Interviewer: The target is a bacterial four helix bundle protein: MEKTLKLGDKEYRLHSSLFTIIDYRNVFSTELFSDIKKLEKTKIKKESDLSTAIDTIFRIIYILQRPFNKQSYNDFLMSLDFSILSNHSELENLTNTIGEMLGTFQKGDSPKHPSKSK

The starting binder is: DNDPAVIFYKAKFKINGTILLIGIGRFKGNAELVREYIKSLRDRGRKFRKFLKEELGYTDEEIKEVMKDFEEDAKEVIEEFEKEQQ

Structure prediction before any mutation:
């Protein structure tokens, strides 16, 4: 799946495929969906919780755009304006876009089914 | 995509994302925005329960089980926000 995401004054071309999962592991030495699960359990109680959550979110965006711009993760972060962290509409659009692109990996997986007699 | 597994994941991701955005907005002190997110979270929760029941055939007990962690997480972050507004 490919989409475009605007963050501040920059626009990113995004790609999701099986390569995304492999590339994430190679770049970050962790598993994409394990990190997402940790993010879902994160409770924002202190500044470090916020920083950890934001890091995971931007790792996901970084890996989705990496097929089109192979800058380092640190260079990617340095290119971003901190004002996006205060921009509600951009953060909402970002989460919606990630949800759509990661949802493609669920094709053919069964949701929890009602109980069956067998 | 119209695959039920994709719709299911996307809906869960959006609910979790909205809970996180409430936490972020609370920490940034944007109370009006947090109230908008709380309304959005309730709407997304209602729509997801409807999807589970009408499209996936879940029983009320199964829906309660699926929604349990969302409701606990939402309650915690909303209560923390409301305490700060007093």
């Amino acid at each position: 799946m490919e989409k475009t995401l605007k963050l501040g004054d920059k626009e990113y071309r995004l790609h999701s495929s099986l390569f995304t999962i492999i590339d994430y592991r190679n770049v970050f030495s962790t598993e994409l969906f394990s990190d997402i699960k940790k993010l879902e359990k994160t409770k924002i109680k202190k500044e470090s919780d916020l920083s950890t959550a934001i890091d995971t979110i931007f790792r996901i965006i970084y890996i989705l755009q990496r097929p089109f711009n192979k800058q380092s993760y640190n260079d990617f972060l340095m290119s971003l304006d901190f004002s996006i962290l205060s921009n509600h509409s951009e953060l909402e659009n970002l989460t919606n876009t990630i949800g759509e692109m990661l949802g493609t990996f669920q094709k053919g997986d069964s949701p929890k089914h009602p109980s069956k007699s067998k | 995509d119209n695959d039920p597994a994709v719709i299911f994941y996307k809906a869960k991701f959006k609910i979790n994302g909205t809970i996180l955005l409430i936490g972020i907005g609370r920490f940034k002190g944007n109370a009006e925005l947090v109230r908008e997110y709380i309304k959005s979270l309730r709407d997304r929760g209602r729509k997801f329960r409807k999807f589970l029941k009408e499209e996936l055939g879940y029983t009320d007990e199964e829906i309660k089980e699926v929604m349990k962690d969302f409701e606990e997480d939402a309650k915690e972050v909303i209560e923390e926000f409301e305490k700060e507004q007093q």

Designer: All structures and binding outcomes here are computed predictions, not measurements.

Interviewer: The first step is E to K at position 36, in the binder's second helix, where the glutamate has no stable target contact. Hypothetically, is binding worse or better?

Designer: Far worse, by prediction, so the starting design remains the incumbent, our best so far. The variant cannot be placed reliably on the target, leaving no contacts to explain why.

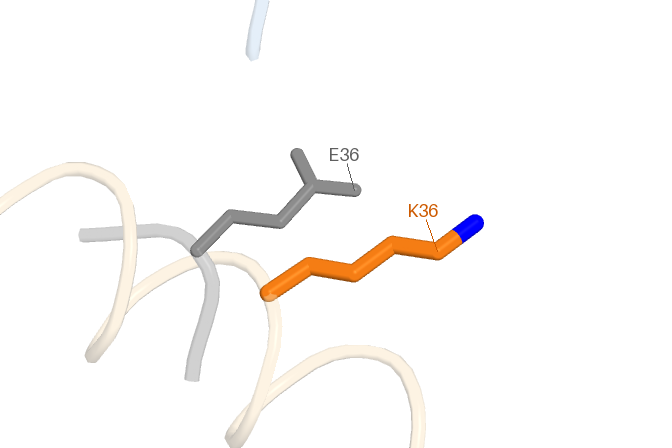
E to K at position 36, old side chain gray and new orange; target residues, otherwise blue, are too distant to appear. Dashes in these pictures mark polar contacts in a single prediction; the text follows the consensus of the predictions, so the two can differ.

Interviewer: Next come F to Y at position 27 and E to F at position 80. In the first helix, F27 rests against target I44, K45, K46, E47 and L50; in the third, E80 pairs with target K45. Where does this variant stand?

Designer: Far behind the incumbent in predicted binding, with no dependable placement. The added hydroxyl or the removed salt bridge could be responsible.

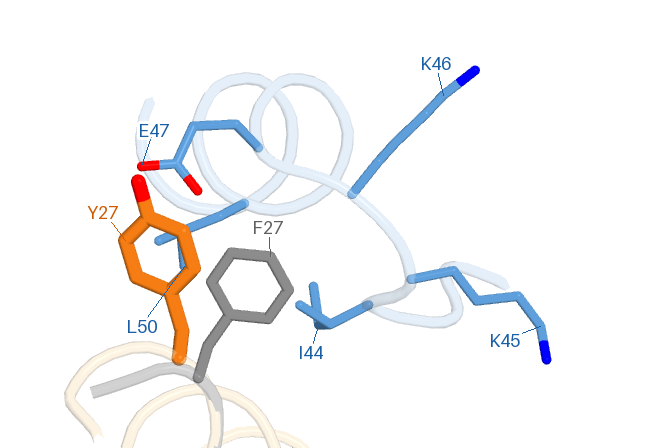
F to Y at position 27, overlaid on the incumbent's pose beside target I44, K45, K46, E47 and L50.

Interviewer: Take L to W at position 21, K to L at position 28 and, again, E to K at position 36. In the first helix, L21 touches target L91, and K28 grazes target L85 and S86. Does this damage the interface?

Designer: No, binding likely benefits greatly, and this becomes the incumbent. W21 lies against target I57, L85 and L91 and hydrogen-bonds to T95. L28 meets target L50 and L85, and K36 meets target H88. Tryptophan plausibly fills a hydrophobic hollow while its ring NH finds a polar partner, though this step cannot apportion credit. K36, unfavorable alone, is accommodated in this company.

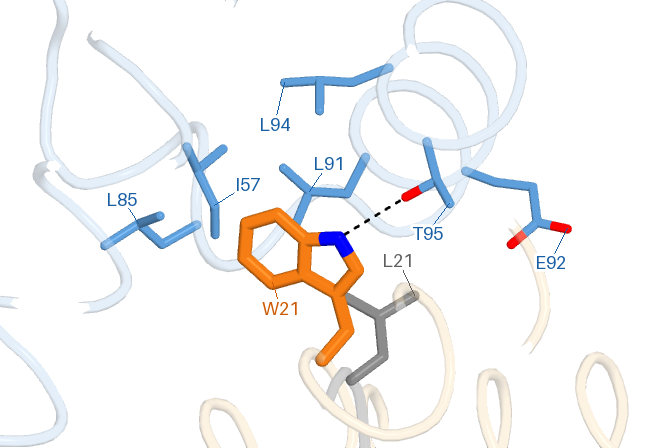
L to W at position 21, with target I57, L85, L91 and T95.

Interviewer: Consider L to T at position 56 and E to Y at position 76. L56, in the second helix, skims target P114; E76, in the third, forms salt bridges with target K43 and K45. Before I order this, does it hurt binding?

Designer: Yes, predicted binding suffers badly. T56 touches target P111, and Y76 lies against both lysines without pairing charges. Binder E80 also loses its bridge to target K45. That positive patch probably prefers an acid, although neither substitution is isolated.

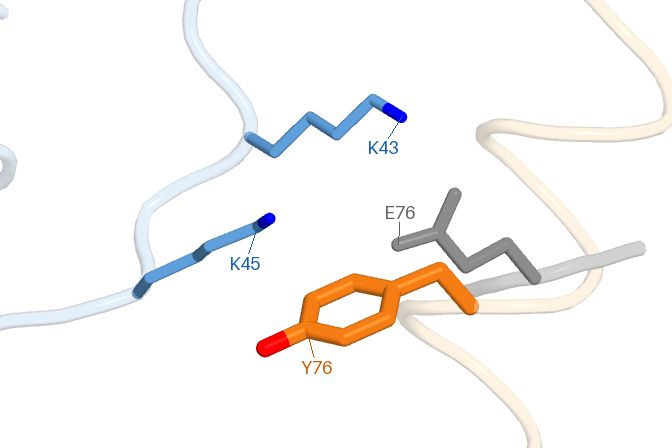
E to Y at position 76, with target K43 and K45.

Interviewer: In the binder's first helix, K10 leans on target E100. Does K to R at position 10 bind more tightly than the incumbent?

Designer: No, about as tightly in the prediction, so lysine stays. Arginine keeps the contact and hydrogen-bonds to the backbone of target E100. The two long, positive side chains seem interchangeable here.

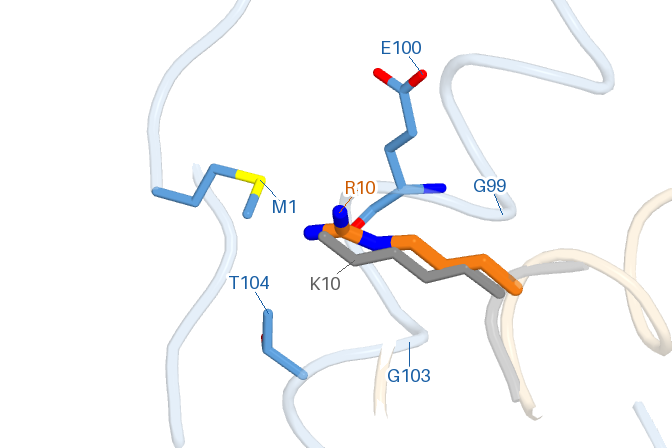
K to R at position 10, with target G99, E100, G103 and T104.

Interviewer: F to Q at position 27, whose ring covers target I44 through E47 and L50, plus K to L at position 36, beside target H88: good idea or bad?

Designer: Bad idea; predicted binding drops. L36 still touches target H88, while Q27 keeps target I44, K46 and L50 but loses K45 and E47. Either that reduced coverage or the lost charge at position 36 might matter.

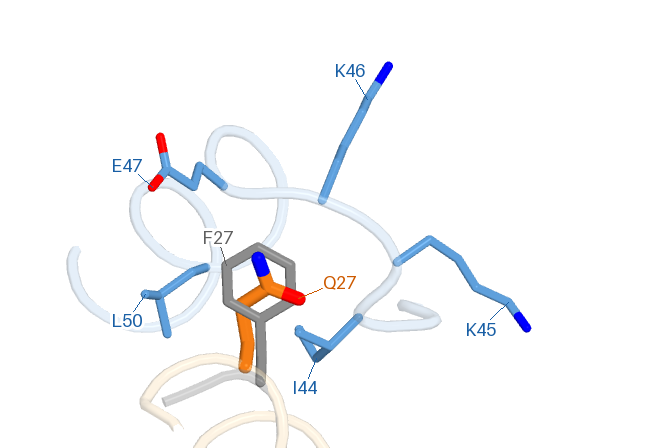
F to Q at position 27, with target I44 through E47 and L50.

Interviewer: Binder G17, midway along the first helix, only brushes target T95. Would G to L at position 17 make binding worse or better?

Designer: Better, as modelled, and it is carried forward. L17 reaches target I57 and T95, and neighboring binder N16 gains a hydrogen bond to target E40. Leucine probably fills space that glycine leaves empty, and it also favors a helix more.

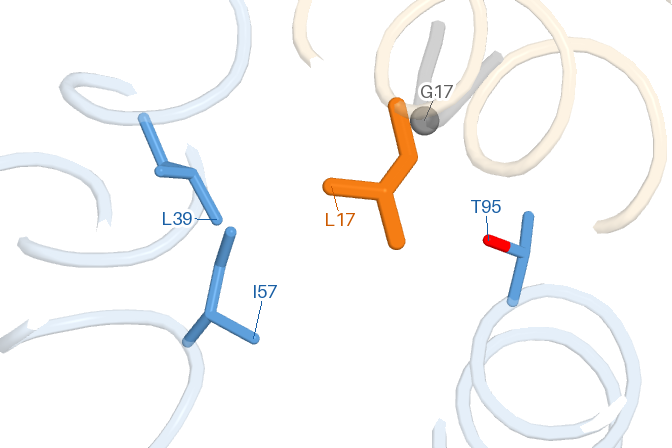
G to L at position 17, with target L39, I57 and T95.

Interviewer: Now K to L at position 10, N to I at position 16 and L to K at position 56. K10 bridges to target E100 and touches G99 and G103, N16 bonds to target E40, and L56 skims the target's tail. Where does this stand?

Designer: Far behind the incumbent, by prediction. L10 still meets target G99 and E100, I16 meets target E40, and K56 grazes target H113. The salt bridge and hydrogen bond are gone, so placing greasy groups against those acids may be the cost.

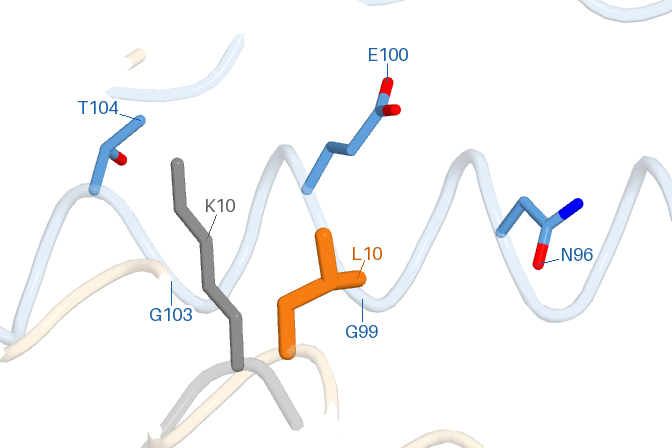
K to L at position 10, with target N96, G99, E100 and G103.

Interviewer: Try W to L at position 21 with G to A at position 23. W21 engages target I57, L85, L91 and T95, while G23 hardly reaches target I44. Is the interface damaged?

Designer: Yes, binding likely suffers greatly. L21 keeps only target L91. A23 presses against target I44, while binder I24 and R26 lose their hold on that residue. Removing the large ring probably leaves a gap, and the new methyl may disturb its neighbors.

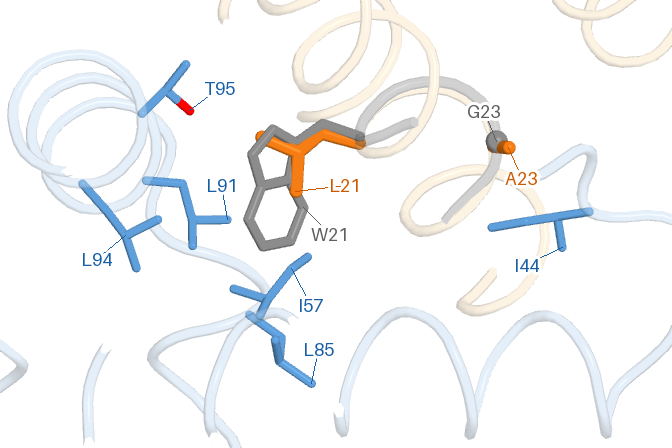
W to L at position 21 and G to A at position 23, with target I44, I57, L85, L91 and T95.

Interviewer: Suppose I order V to S at position 6, K to H at position 10 and N to R at position 16. V6, early in the first helix, has no lasting contact; K10 and N16 engage target E100 and E40. Does that hurt?

Designer: No, it is predicted to be essentially neutral, and the incumbent stays. S6 grazes target T104, H10 hydrogen-bonds to target T104 and the E100 backbone, and R16 lies against target E40. Other polar residues can apparently serve along this stretch.

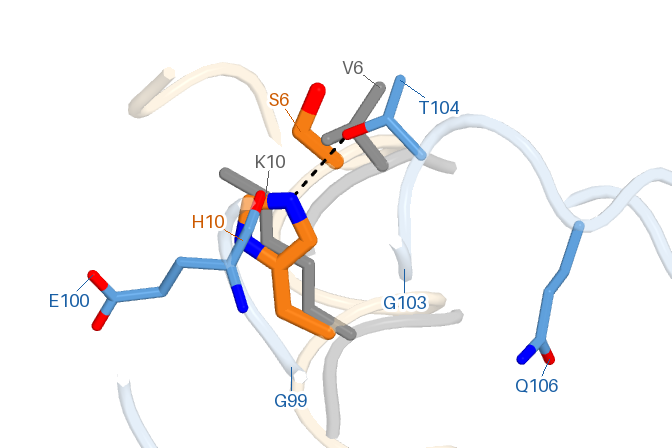
K to H at position 10 and V to S at position 6, with target G99, E100, G103 and T104.

Interviewer: What about R to E at position 46 with L to A at position 56? In the second helix, R46 has no regular target partner, and L56 brushes target P111, P114 and S115. Is binding tighter?

Designer: No, computed binding is about as tight, so neither is kept. E46 finds no target partner either, and A56 skims target H113 and S117. Both positions look peripheral.

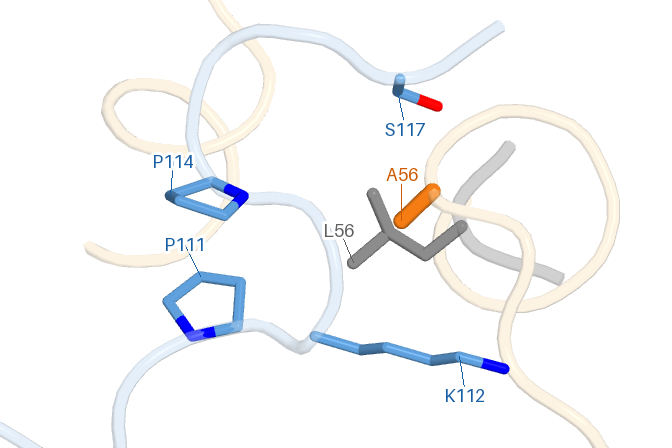
L to A at position 56, with target P111, K112, P114 and S117.

Interviewer: W to L at position 21 returns, now with L to T at position 33, a second-helix residue touching target S86 and H88. Good idea or bad?

Designer: Bad idea; modelled affinity falls. T33 keeps both contacts and hydrogen-bonds to the target's S86 backbone, but L21 again loses target I57, L85 and T95. Two setbacks sharing that loss suggest the tryptophan matters, though neither isolates it.

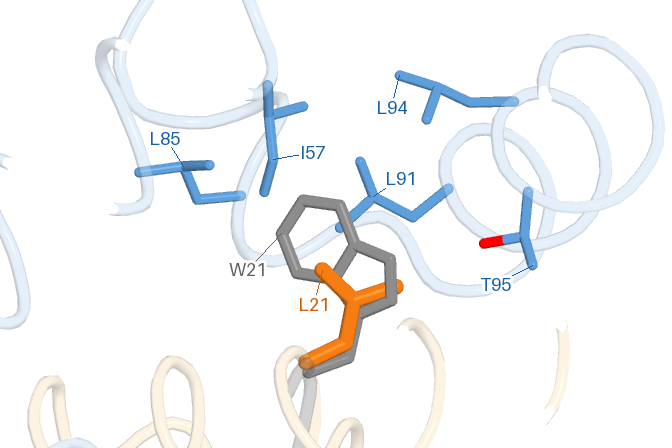
W to L at position 21, with target I57, L85, L91 and T95.

Interviewer: Next are Y to T at position 9 and Y to Q at position 58. First-helix Y9 touches target Q106 and bonds to S110; Y58, in a binder loop, bonds to the target's K112 backbone. Hypothetically, worse or better?

Designer: Neither, in the prediction, so the incumbent stands. T9 retains target Q106, and Q58 has no persistent contact. Hydrogen bonds to the target's tail may be worth little because it is probably flexible.

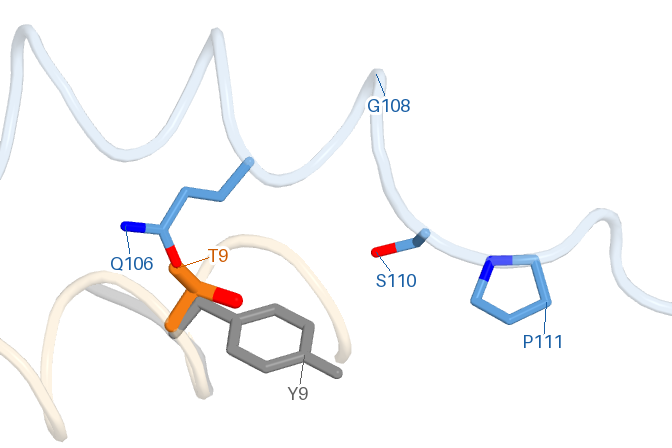
Y to T at position 9, with target Q106, G108, S110 and P111.

Interviewer: Take F to L at position 13, G to N at position 23 and F to V at position 27. First-helix F13 touches target I36, E40, I98 and G99; G23 and F27 sit by target I44. Where does this variant stand?

Designer: Its predicted binding is far behind. L13 trades target I36 for L102, N23 contacts target I44, and V27 keeps only target I44 and L50. Crowding at position 23, or valine's short, branched shape in a helix, could contribute.

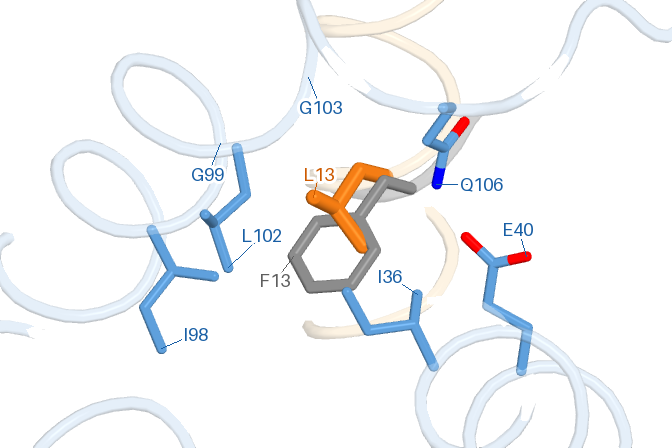
F to L at position 13, with target I36, E40, I98, G99 and L102.

Interviewer: Now K to S at position 12 and L to Y at position 28. In the first helix, K12 grazes target E40 and L28 rests on target L85. Does this damage the interface?

Designer: Yes, binding likely suffers. S12 makes no stable contact, and Y28 meets target L50 instead of L85. Tyrosine may fit less well there, or the lysine's charge near target E40 may be missed.

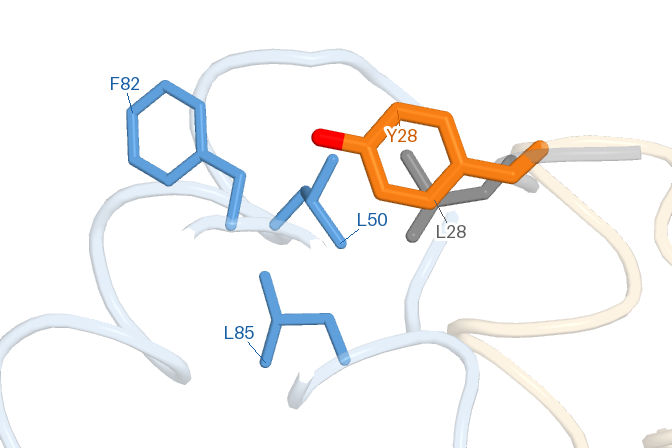
L to Y at position 28, with target L50, F82 and L85.

Interviewer: Consider F to L at position 13, by target I36, E40, I98 and G99, with Y to F at position 37. Second-helix Y37 touches target H88 and L91 and bonds to the L91 and E92 backbone. Before I order the pair, does it hurt?

Designer: No, it is predicted to help, and both join the incumbent. L13 keeps those contacts except target I36. F37 stays on target H88 and L91 without the hydrogen bonds. Binder L17 exchanges target I57 for L39 and I98, and binder L33 gains target L91. Smaller side chains may let the hydrophobic face settle better, but neither substitution earns the credit alone.

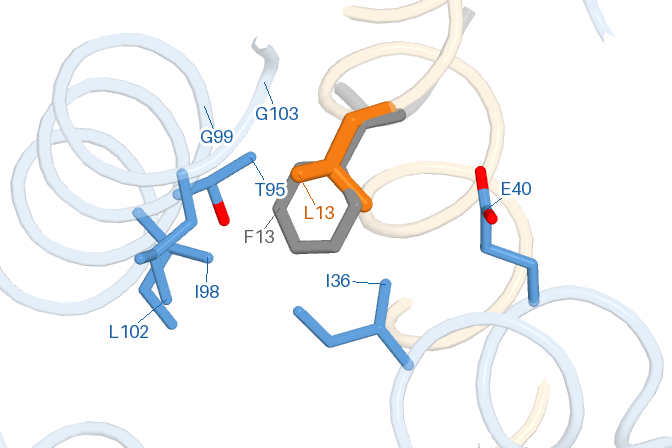
F to L at position 13, with target I36, E40, T95, I98 and G99.

Interviewer: Binder R44, in the second helix, forms a salt bridge with target E92 and a hydrogen bond with N96. Does R to T at position 44 tighten binding?

Designer: No, expected binding is about the same, and arginine stays. T44 has no lasting contact, and the binder shifts, its D3 and A5 gaining contacts around target Q106 to G108. Those may compensate, or the arginine's bonds may add little.

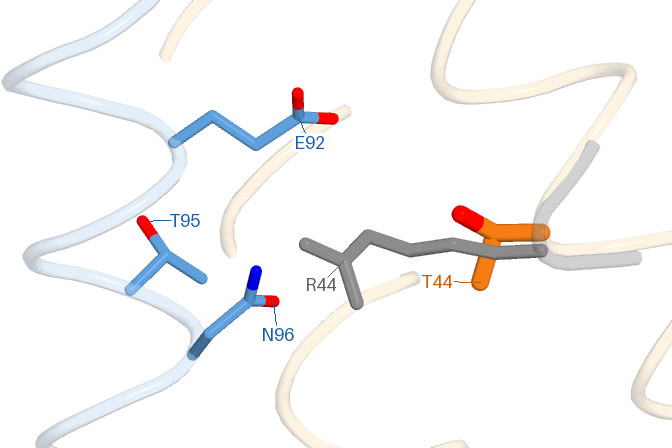
R to T at position 44, with target E92, T95 and N96.

Interviewer: K to S at position 10, K to M at position 12 and R to L at position 44 replace residues paired with target E100, D109 and E92, respectively. Good idea or bad?

Designer: Neither, really. Predicted binding holds steady, and the incumbent remains. S10 hydrogen-bonds to the target backbone at G99 and E100, M12 brushes target E40, and L44 has no firm partner. These salt bridges seem dispensable, perhaps because water competes for the charges.

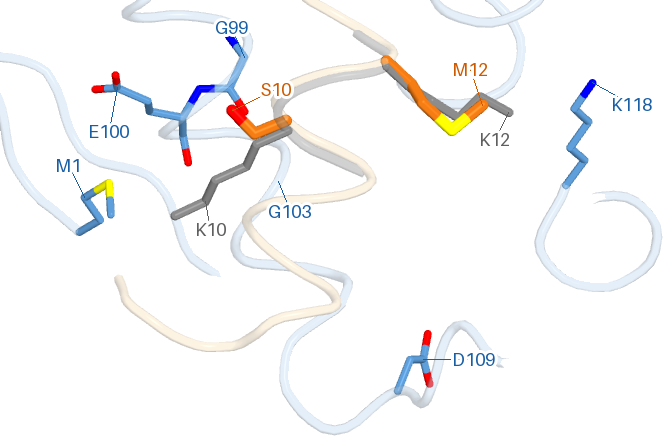
K to S at position 10 and K to M at position 12, with target G99, E100, G103 and D109.

Interviewer: Binder F27 covers target I44 through E47 and L50. Would F to E at position 27 make binding worse or better?

Designer: Neither, as computed, so phenylalanine stays. E27 still touches target I44, K46 and L50, and nearby target lysines may welcome its charge. The ring therefore seems optional, and the earlier setbacks involving this position may owe much to the accompanying substitutions.

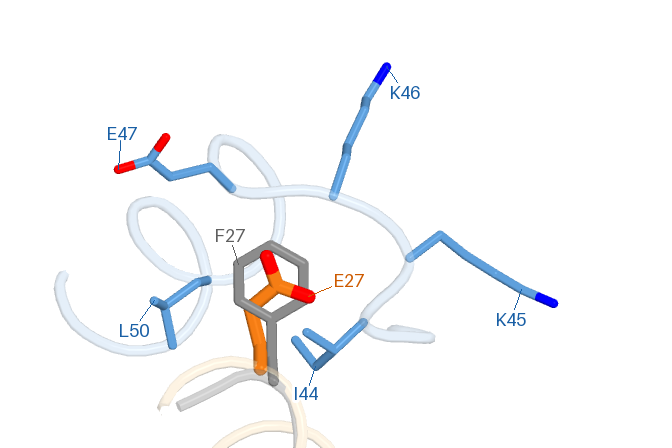
F to E at position 27, with target I44, K45, K46, E47 and L50.

Interviewer: Which design is best overall?

Designer: The incumbent carrying L13, L17, W21, L28, K36 and F37. It is predicted to bind far better than the start, with a confidently modelled interface: DNDPAVIFYKAKLKINLTILWIGIGRFLGNAELVRKFIKSLRDRGRKFRKFLKEELGYTDEEIKEVMKDFEEDAKEVIEEFEKEQQ

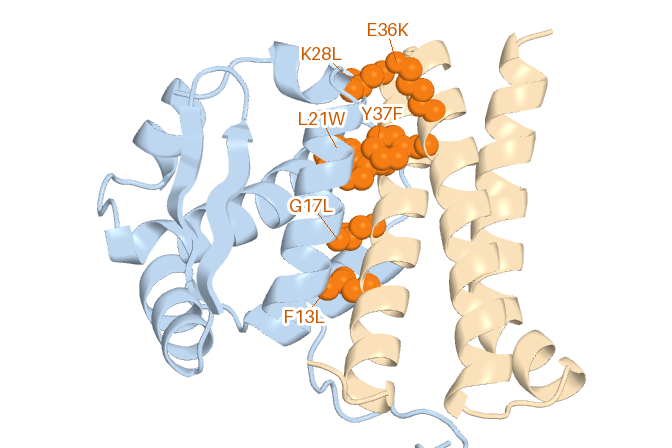
The final complex, target pale blue and binder pale orange, with side chains that differ from the start as orange spheres.

Interviewer: What does this target want from a binder?

Designer: The predictions favor a hydrophobic face on the first helix. That means tryptophan at position 21, reaching target I57, L85, L91 and T95, and leucine rather than glycine at 17, alongside binder L20 and I24. Leucine at 13 and phenylalanine at 37 are favored as a pair, with the second helix covering target H88 and L91.

Around that core, they favor an acid at binder position 76 for target K43 and K45, and polar residues at 10 and 16 for target E100 and E40. Binder positions 9, 44, 46 and 58 look permissive, and 27 accepts phenylalanine or glutamate.

They discourage shrinking W21, enlarging G23, putting tyrosine at 28, or making both 10 and 16 hydrophobic, though those warnings come from combined substitutions. Lysine at 36 fares well only with W21 and L28 present, so avoid introducing it alone.